Scientist: What is the target, and where does the binder sit?

Colleague: It is a NUDIX hydrolase from Edaphocola. The site spans strands bearing basic and aromatic side chains, a loop with two adjacent methionines, and a partly hydrophobic helix. The structures are computed, and every gain or loss in binding is a prediction, with no measurement behind it.

Scientist: The target sequence is: MSTLFNVRVYGIVINEQQEVLLSEEQYGKHHFVKFPGGGLDYGEGAIECIHREFEEELCLRIKHCTHFYTTDFFQKSMMDDTQIISIYYIVELEEGQEIPAHSDTGILYFHPINESLESKLSLPIDKVVGRMLENKV

The starting design, a three-helix minibinder of 76 residues, is: QSAADAARRFFDLFIDDGALFFDFDEDVMAEFERFTREPAAEFDFSSEEFERFMTHFEEKLEEYEREFEEYLARRQ

Co-folded model of the target and the binder:
Amino acid sequence: MSTLFNVRVYGIVINEQQEVLLSEEQYGKHHFVKFPGGGLDYGEGAIECIHREFEEELCLRIKHCTHFYTTDFFQKSMMDDTQIISIYYIVELEEGQEIPAHSDTGILYFHPINESLESKLSLPIDKVVGRMLENKV
Amino acid sequence: QSAADAARRFFDLFIDDGALFFDFDEDVMAEFERFTREPAAEFDFSSEEFERFMTHFEEKLEEYEREFEEYLARRQ
Repeated sequence: MSTLFNVRVYGIVINEQQEVLLSEEQYGKHHFVKFPGGGLDYGEGAIECIHREFEEELCLRIKHCTHFYTTDFFQKSMMDDTQIISIYYIVELEEGQEIPAHSDTGILYFHPINESLESKLSLPIDKVVGRMLENKV
Repeated sequence: QSAADAARRFFDLFIDDGALFFDFDEDVMAEFERFTREPAAEFDFSSEEFERFMTHFEEKLEEYEREFEEYLARRQ
């Protein structure tokens, strides 16, 4: 039996004030804060994926993206019998766009890249990425 | 966006990303499996069962973060 993989692709948008774009979603009374992105579909590459996710979820068009981090440890799905790989890109948006305050799934806002970023992010892998960003300032 | 879509998104994006290297206890996994088997249009994010799962999940995340930091440090 072959082992299946799920790939998740996330985008890191940094503005001129050194703030990073975060997505906050609410489920019941619980709030989760993440870098925006989603799952890779069969038949697309990782860059095509982040373009699609940004257009579908955020209504934003990407001008250019550069690889930042890919998880280098084993990550198992709880939902099915798959292994997860998470890929993060630094994303430069096309000019002349307004970032909506609300997406279909939650709210969007910029948060400073400072010592509070890691604690702002809800999940362990995102916290690792947040720490990497903090260390570069 | 339907309740079924929201439940699928929640489990796919938030629970999976949070459950990295740790095993839940069998009783927590049984409740989790119940939610994953029944993520129909009427999934209730305000139920007592969901809140019990979330409380346990959040406790495990706190424990895991300490172990994860030690694991990362050892890999250097």

What do the replacements F14A, E58Q and F68L do?

Colleague: The modelled interface improves, and this mutant becomes the working design. In the first helix, Ala14 gives up the phenylalanine's packing on target residues including Tyr27, Phe32 and Lys34, while binder Arg9 and Leu13 reach Tyr27 and Phe32 instead. Removing the ring may let the helix settle differently. In the third helix, Gln58 loses a hydrogen bond to target His30, and Leu68 still covers target Phe73, Pro124 and Val128.

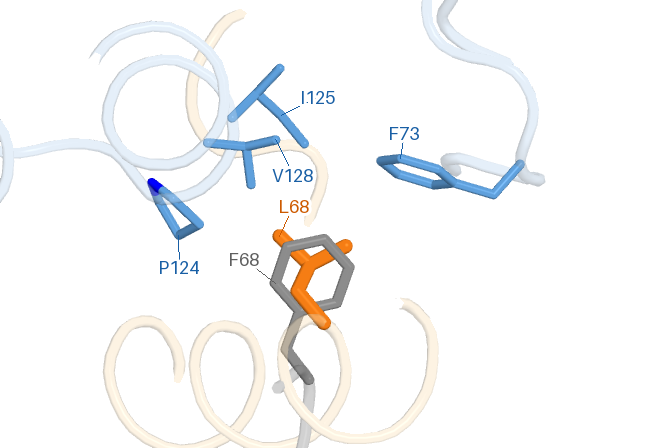
F68L is shown beside target Phe73, Pro124 and Val128, with the old side chain gray, the new one orange and target residues blue. These views use one predicted model apiece and draw its polar contacts as dashes; the description keeps to bonds found in a majority of the models.

Scientist: What about F21M, F32I, E51D and Y71F?

Colleague: Predicted binding is weaker. Binder loop residue 21 moves from target Phe74 to Lys76, and Ile32 in the second helix keeps target Met79 but loses Met78. Asp51 gains a salt bridge to target Lys29, and Phe71 stays against target Phe73. The lost hydrophobic contact may outweigh the new charge pair.

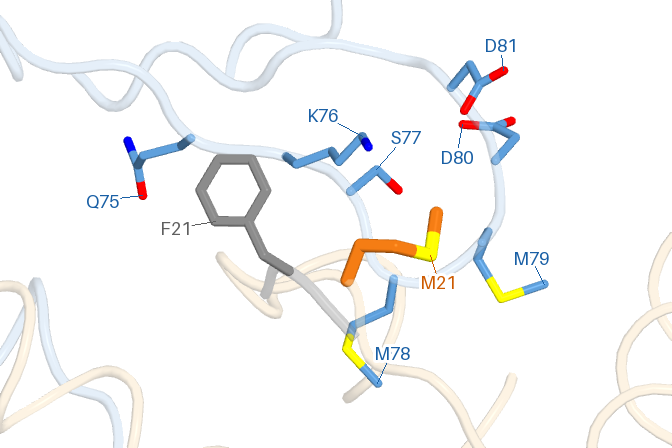
F21M appears beside the target loop from Gln75 to Asp81.

Scientist: How do A6T, M54N and L68E fare?

Colleague: This mutant is predicted to bind far worse, with no reliable placement. In the working design, Ala6 only grazes the target, but Met54 rests on target His30 and Phe32, and Leu68 covers a hydrophobic patch. Burying an amide and a carboxylate there would probably be costly.

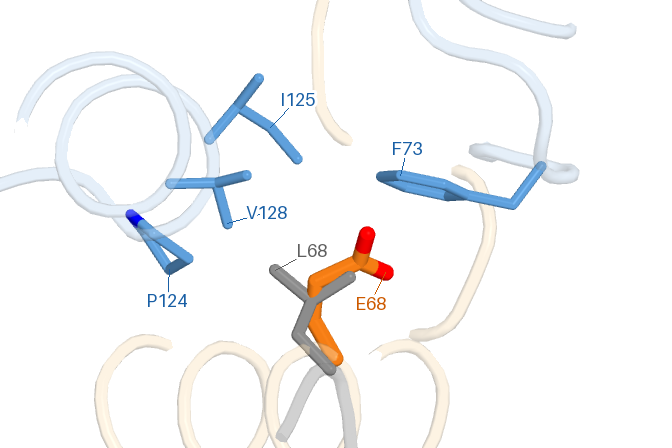
L68E is laid onto the earlier pose, near target Phe73, Pro124 and Val128.

Scientist: And F10E, D16W and F32M?

Colleague: The modelled interface deteriorates, and the binder shifts. Residue 10 trades packing on target Tyr27 and Phe32 for a salt bridge to Arg8. Trp16 lies against target Met78, abandoning the aspartate's bonds to target Asn6 and Arg8. Binder Met32 touches only Met78 of the target's methionine pair.

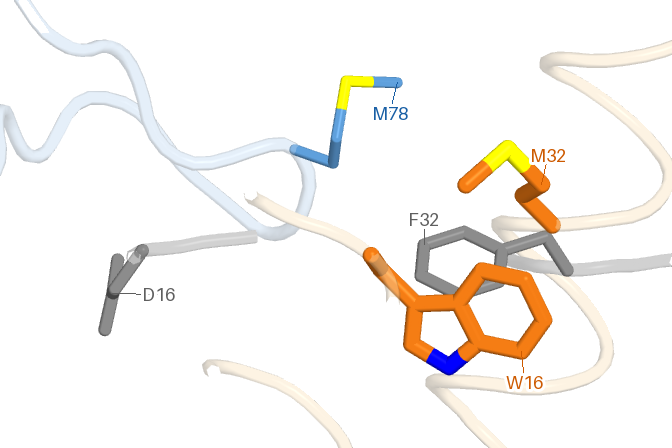
D16W and F32M are shown near target Met78, with the old binder laid onto the new pose.

Scientist: What happens with L13V, E51L and E65D?

Colleague: They are expected to hurt, and the pose is too uncertain to read. In the working design, Leu13 touches target Phe32, Glu51 hydrogen-bonds to target His30, and Glu65 lies along target Pro124 and Lys127. Two side chains shorten and the other loses its polar group, so any could contribute.

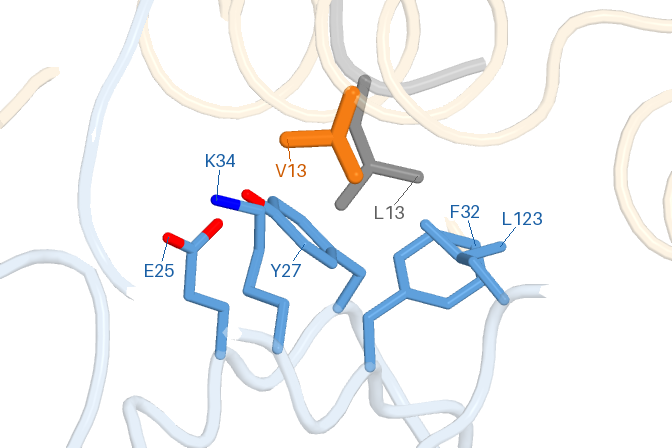
L13V is shown among target Tyr27, Phe32, Lys34 and Leu123.

Scientist: What of F10Y, F32I and Y71F?

Colleague: The combination is computed to be unfavorable, and no dependable pose emerges. The original side chains meet target Tyr27 and Phe32, the methionine pair, and Phe73, respectively. The replacements are chemically mild, and those contacts do not explain the result.

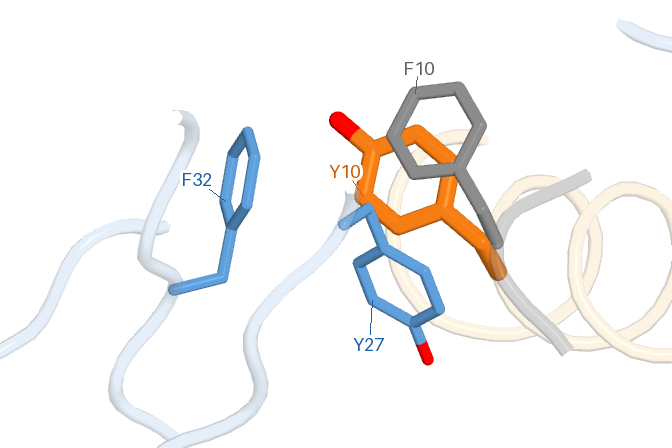
F10Y appears next to target Tyr27 and Phe32.

Scientist: How about D16E, M54T and Y71F?

Colleague: Predicted binding is much weaker, leaving the binder's position unresolved. Glu16 lengthens the acid that pairs with target Arg8, and Phe71 drops a hydroxyl. Threonine is short and branched, so it may fail to span target His30 and Phe32 as binder Met54 does.

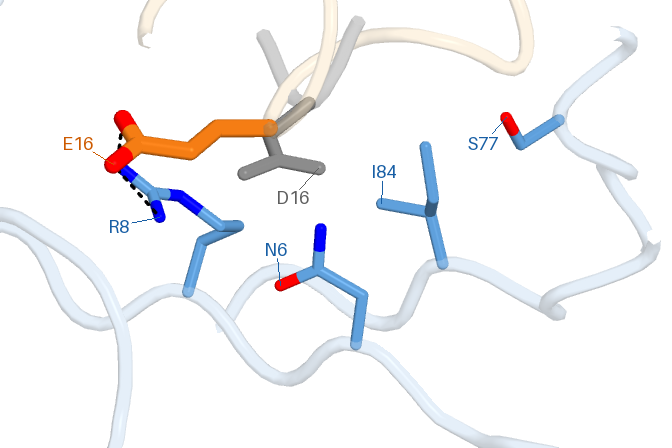
D16E is shown with target Asn6, Arg8, Ser77 and Ile84.

Scientist: What do I15Y, A19F, M54S and F57W give?

Colleague: The modelled interface deteriorates sharply, with no trustworthy arrangement. Binder Ile15, Ala19 and Phe57 sit against target Met79, Ile84 and Phe32, respectively, and enlarging all three might crowd the site. Met54 also gives way to a polar residue again.

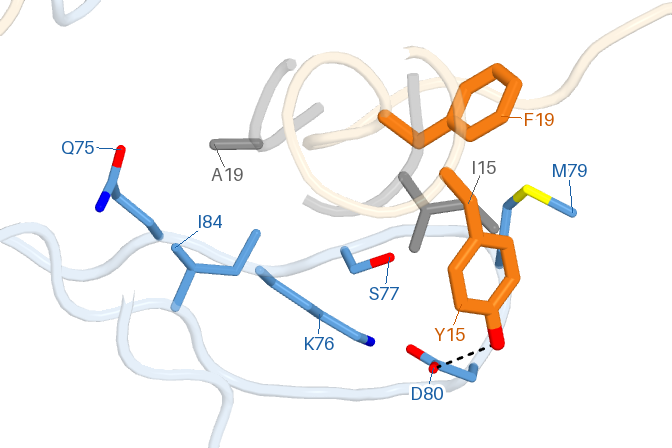
I15Y and A19F appear near target Ser77, Met79 and Ile84.

Scientist: And D16N, D17E and L61F?

Colleague: This mutant is predicted to bind worse. Asn16 and Glu17 keep hydrogen bonds to target Asn6 and Tyr10, but the aspartates' salt bridges to target Arg8 and Lys34 disappear. Binder Asp12 picks up Arg8, apparently without making up the difference. Phe61 touches target Leu123 and Pro124, as the leucine does.

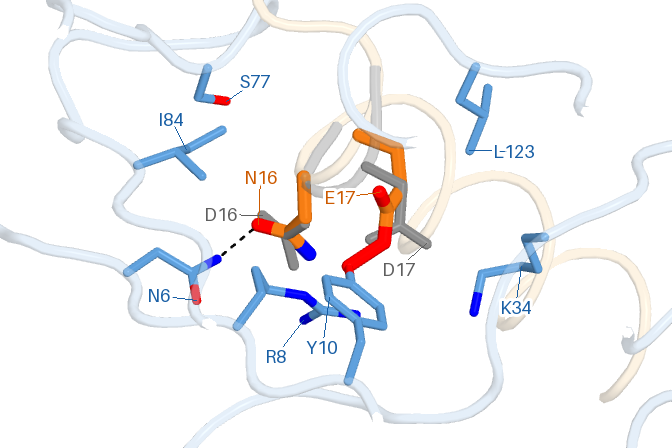
D17E and D16N are shown with target Asn6, Arg8, Tyr10 and Lys34.

Scientist: What follows from L13Q, F45R, F53Y and R75E?

Colleague: They are computed to be strongly unfavorable, and the new contacts cannot be assigned. The first three add polarity where the binder meets target Phe32, Tyr27 and Met78, respectively. R75E reverses a charge paired with target Asp72, plausibly turning attraction into repulsion.

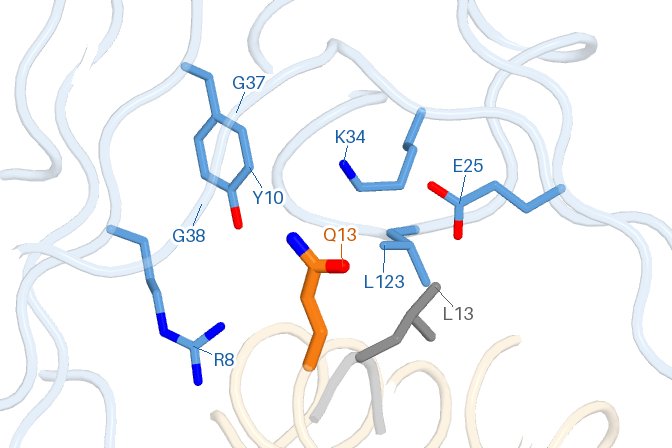
L13Q is shown among target Tyr10, Glu25, Lys34 and Leu123.

Scientist: How do D16G, L20F and F24P fare?

Colleague: Predicted binding is stronger, making this the working design. Gly16 only brushes the target, and binder Asp12 takes over target Arg8 from residues 16 and 17. That new pair also appears in the D16N mutant, so it seems insufficient alone; glycine may give the helix useful room. Phe20 keeps a backbone hydrogen bond to target Lys76 and adds packing on Met78, which binder Pro24 gives up.

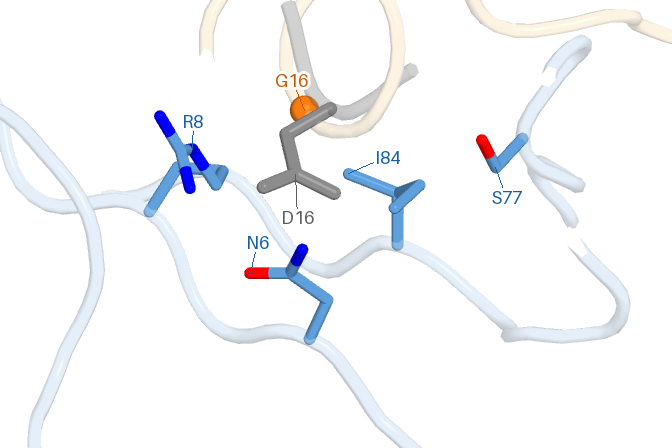
D16G appears beside target Asn6, Arg8, Ser77 and Ile84.

Scientist: What about F10I, L13V and E69M?

Colleague: The modelled interface deteriorates. Ile10 still meets target Tyr27, but Val13 loses target Phe32 and Lys34, suggesting that leucine's reach matters. Met69 exchanges a salt bridge with target Arg131 for packing on target Lys127 and Val128, while binder Leu68 loses Val128.

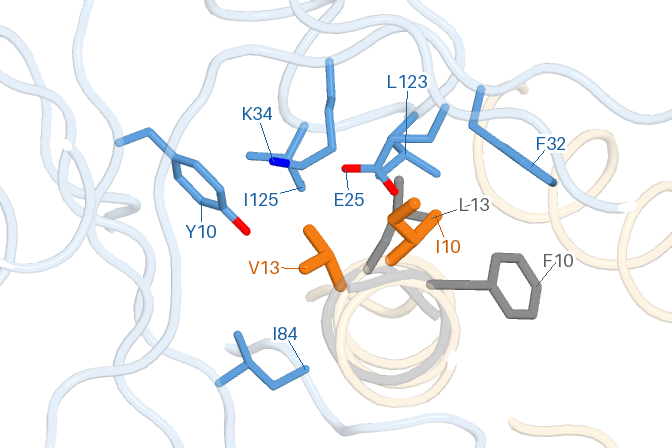
L13V and F10I are shown near target Phe32, Lys34 and Leu123, with the old binder laid onto the new pose.

Scientist: And D17Y, G18H and E51Y?

Colleague: These are expected to hurt badly. Tyr17 gains contacts with target Ile125 and Asp126, but His18 loses glycine's backbone hydrogen bond to target Met78. Tyr51 forfeits the salt bridge to target Lys29 and the hydrogen bond to His30. Added bulk seems a poor trade for those polar links.

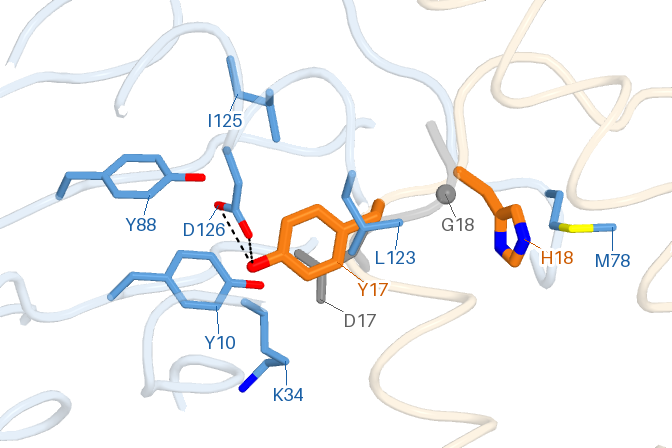
D17Y and G18H appear with target Tyr10, Met78, Leu123 and Asp126.

Scientist: What happens with G16L, L68K and Y71L?

Colleague: The mutant is predicted to bind worse. Leu16 presses on target Asn6 and Arg8, and that arginine switches from binder Asp12 to Asp17. Lys68 hydrogen-bonds to the backbone of target Pro124 but leaves Phe73, which binder Leu71 still touches. As with L68E, a charge may suit this patch poorly.

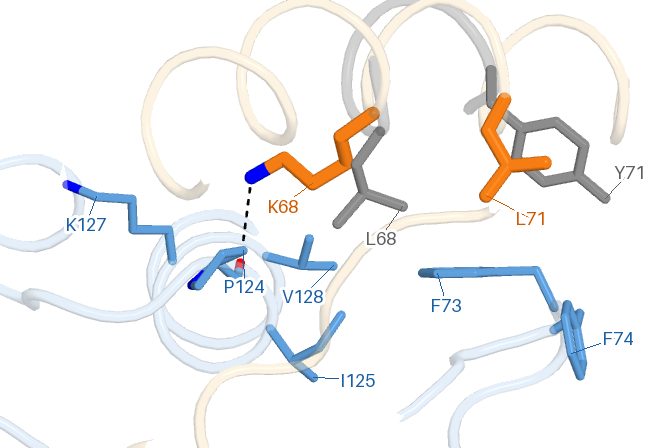
L68K and Y71L are shown beside target Phe73, Pro124 and Val128.

Scientist: What do R9P, F20W and F32L do?

Colleague: They are computed to be unfavorable. All three positions keep their target partners, so the contacts offer no explanation. Proline lacks a backbone amide hydrogen and might destabilize the first helix.

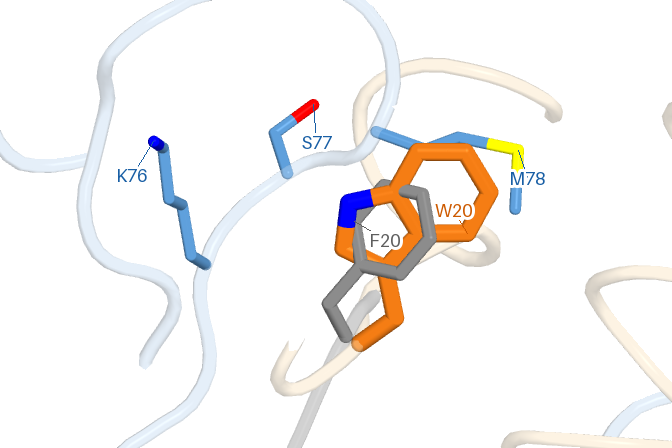
F20W appears against target Lys76, Ser77 and Met78.

Scientist: How about F11Y, F20Y and E69D?

Colleague: Predicted binding is essentially unchanged, and the working design stays. Residue 11 still has no lasting target contact, Tyr20 keeps target Lys76 and Met78, and Asp69 preserves the salt bridge to target Arg131. The added hydroxyls and shorter acid appear tolerated.

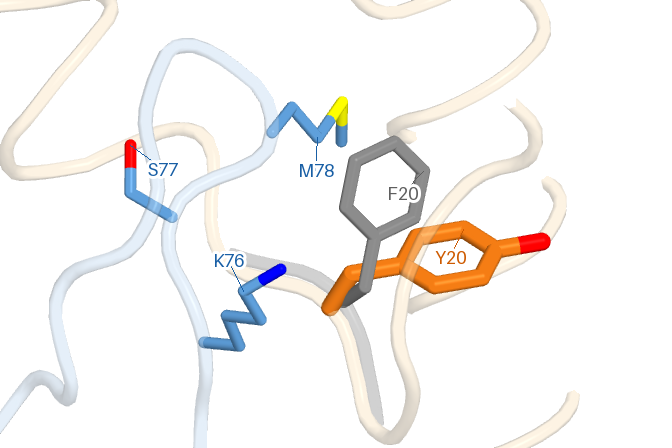
F20Y is shown with target Lys76, Ser77 and Met78.

Scientist: And F11L, I15S, A19V and Y64T?

Colleague: Together they are expected to help, and they enter the working design. Val19 extends alanine's contact with target Gln75 to Lys76 and Ile84, perhaps filling spare room. Ser15 retains the backbone hydrogen bond to target Ser77, and Leu11 just skims target Met79. Thr64 stays on target Pro124 but loses a hydrogen bond to Gln75. No single replacement can take the credit.

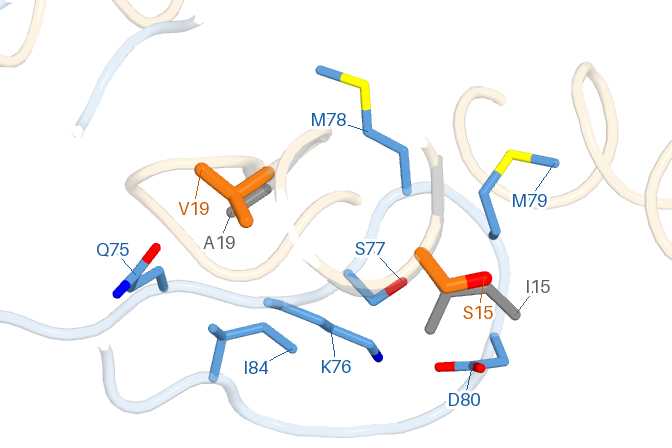
A19V and I15S appear near target Gln75, Lys76, Ser77 and Ile84.

Scientist: What of Q1M, D17A and D23E?

Colleague: Predicted binding is weaker. Ala17 gains a backbone hydrogen bond to target Met78, but loses the carboxylate's bonds to target Tyr10 and Lys34, a likely cost. Glu23 keeps the salt bridge to target Lys76 while leaving Phe74, and binder Met1 hardly reaches the target.

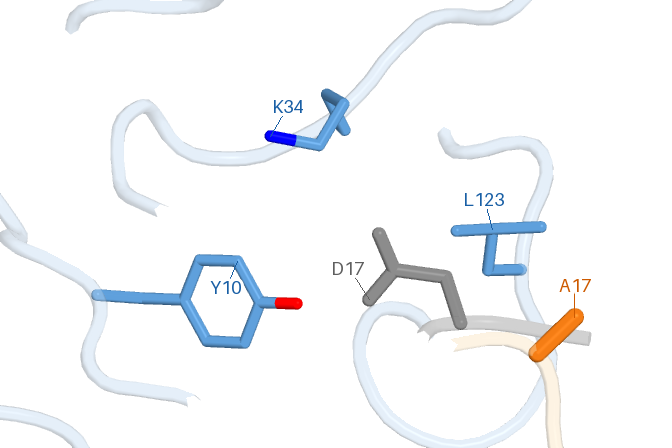
D17A is shown with target Tyr10, Lys34 and Leu123.

Scientist: Which design is best overall?

Colleague: The one carrying F11L, F14A, I15S, D16G, A19V, L20F, F24P, E58Q, Y64T and F68L. It is predicted to bind far better than the start, with a confidently modelled interface.

Its sequence is: QSAADAARRFLDLASGDGVFFFDPDEDVMAEFERFTREPAAEFDFSSEEFERFMTHFQEKLEETERELEEYLARRQ

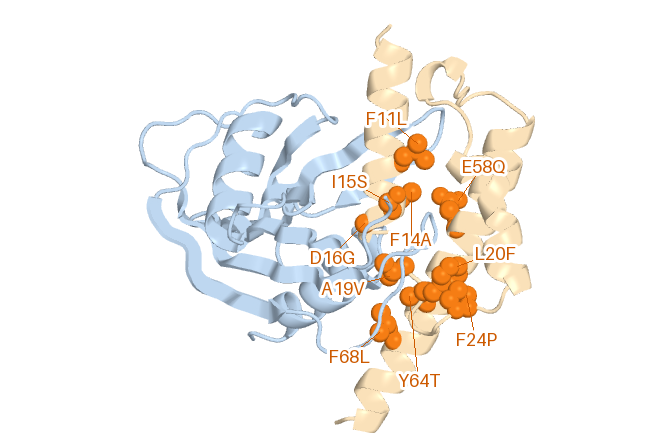
The whole final complex shows the target in pale blue and the binder in pale orange, with side chains that differ from the start as orange spheres.

Scientist: So what does this target want from a binder?

Colleague: The replacements come in groups, so preferences at single positions are inferences. On the first helix, the predictions favor Leu13 reaching target Phe32 and Lys34, Asp12 pairing with target Arg8, and Asp17 bonding to target Tyr10 and Lys34, with small residues at 14 to 16. In the following loop, they favor Gly18, a modest hydrophobe at 19 and phenylalanine or tyrosine at 20, with backbone hydrogen bonds to target Lys76 and Met78.

On the third helix, they favor Met54 against target His30 and Phe32, and Leu68 against target Phe73 and Val128. Around these, binder Glu51, an acid at 69 and Arg75 complement target Lys29, Arg131 and Asp72. The predictions argue against short polar residues at binder position 54, charges at 68, a shorter or polar residue at 13, bulk at 16, and replacing Asp17.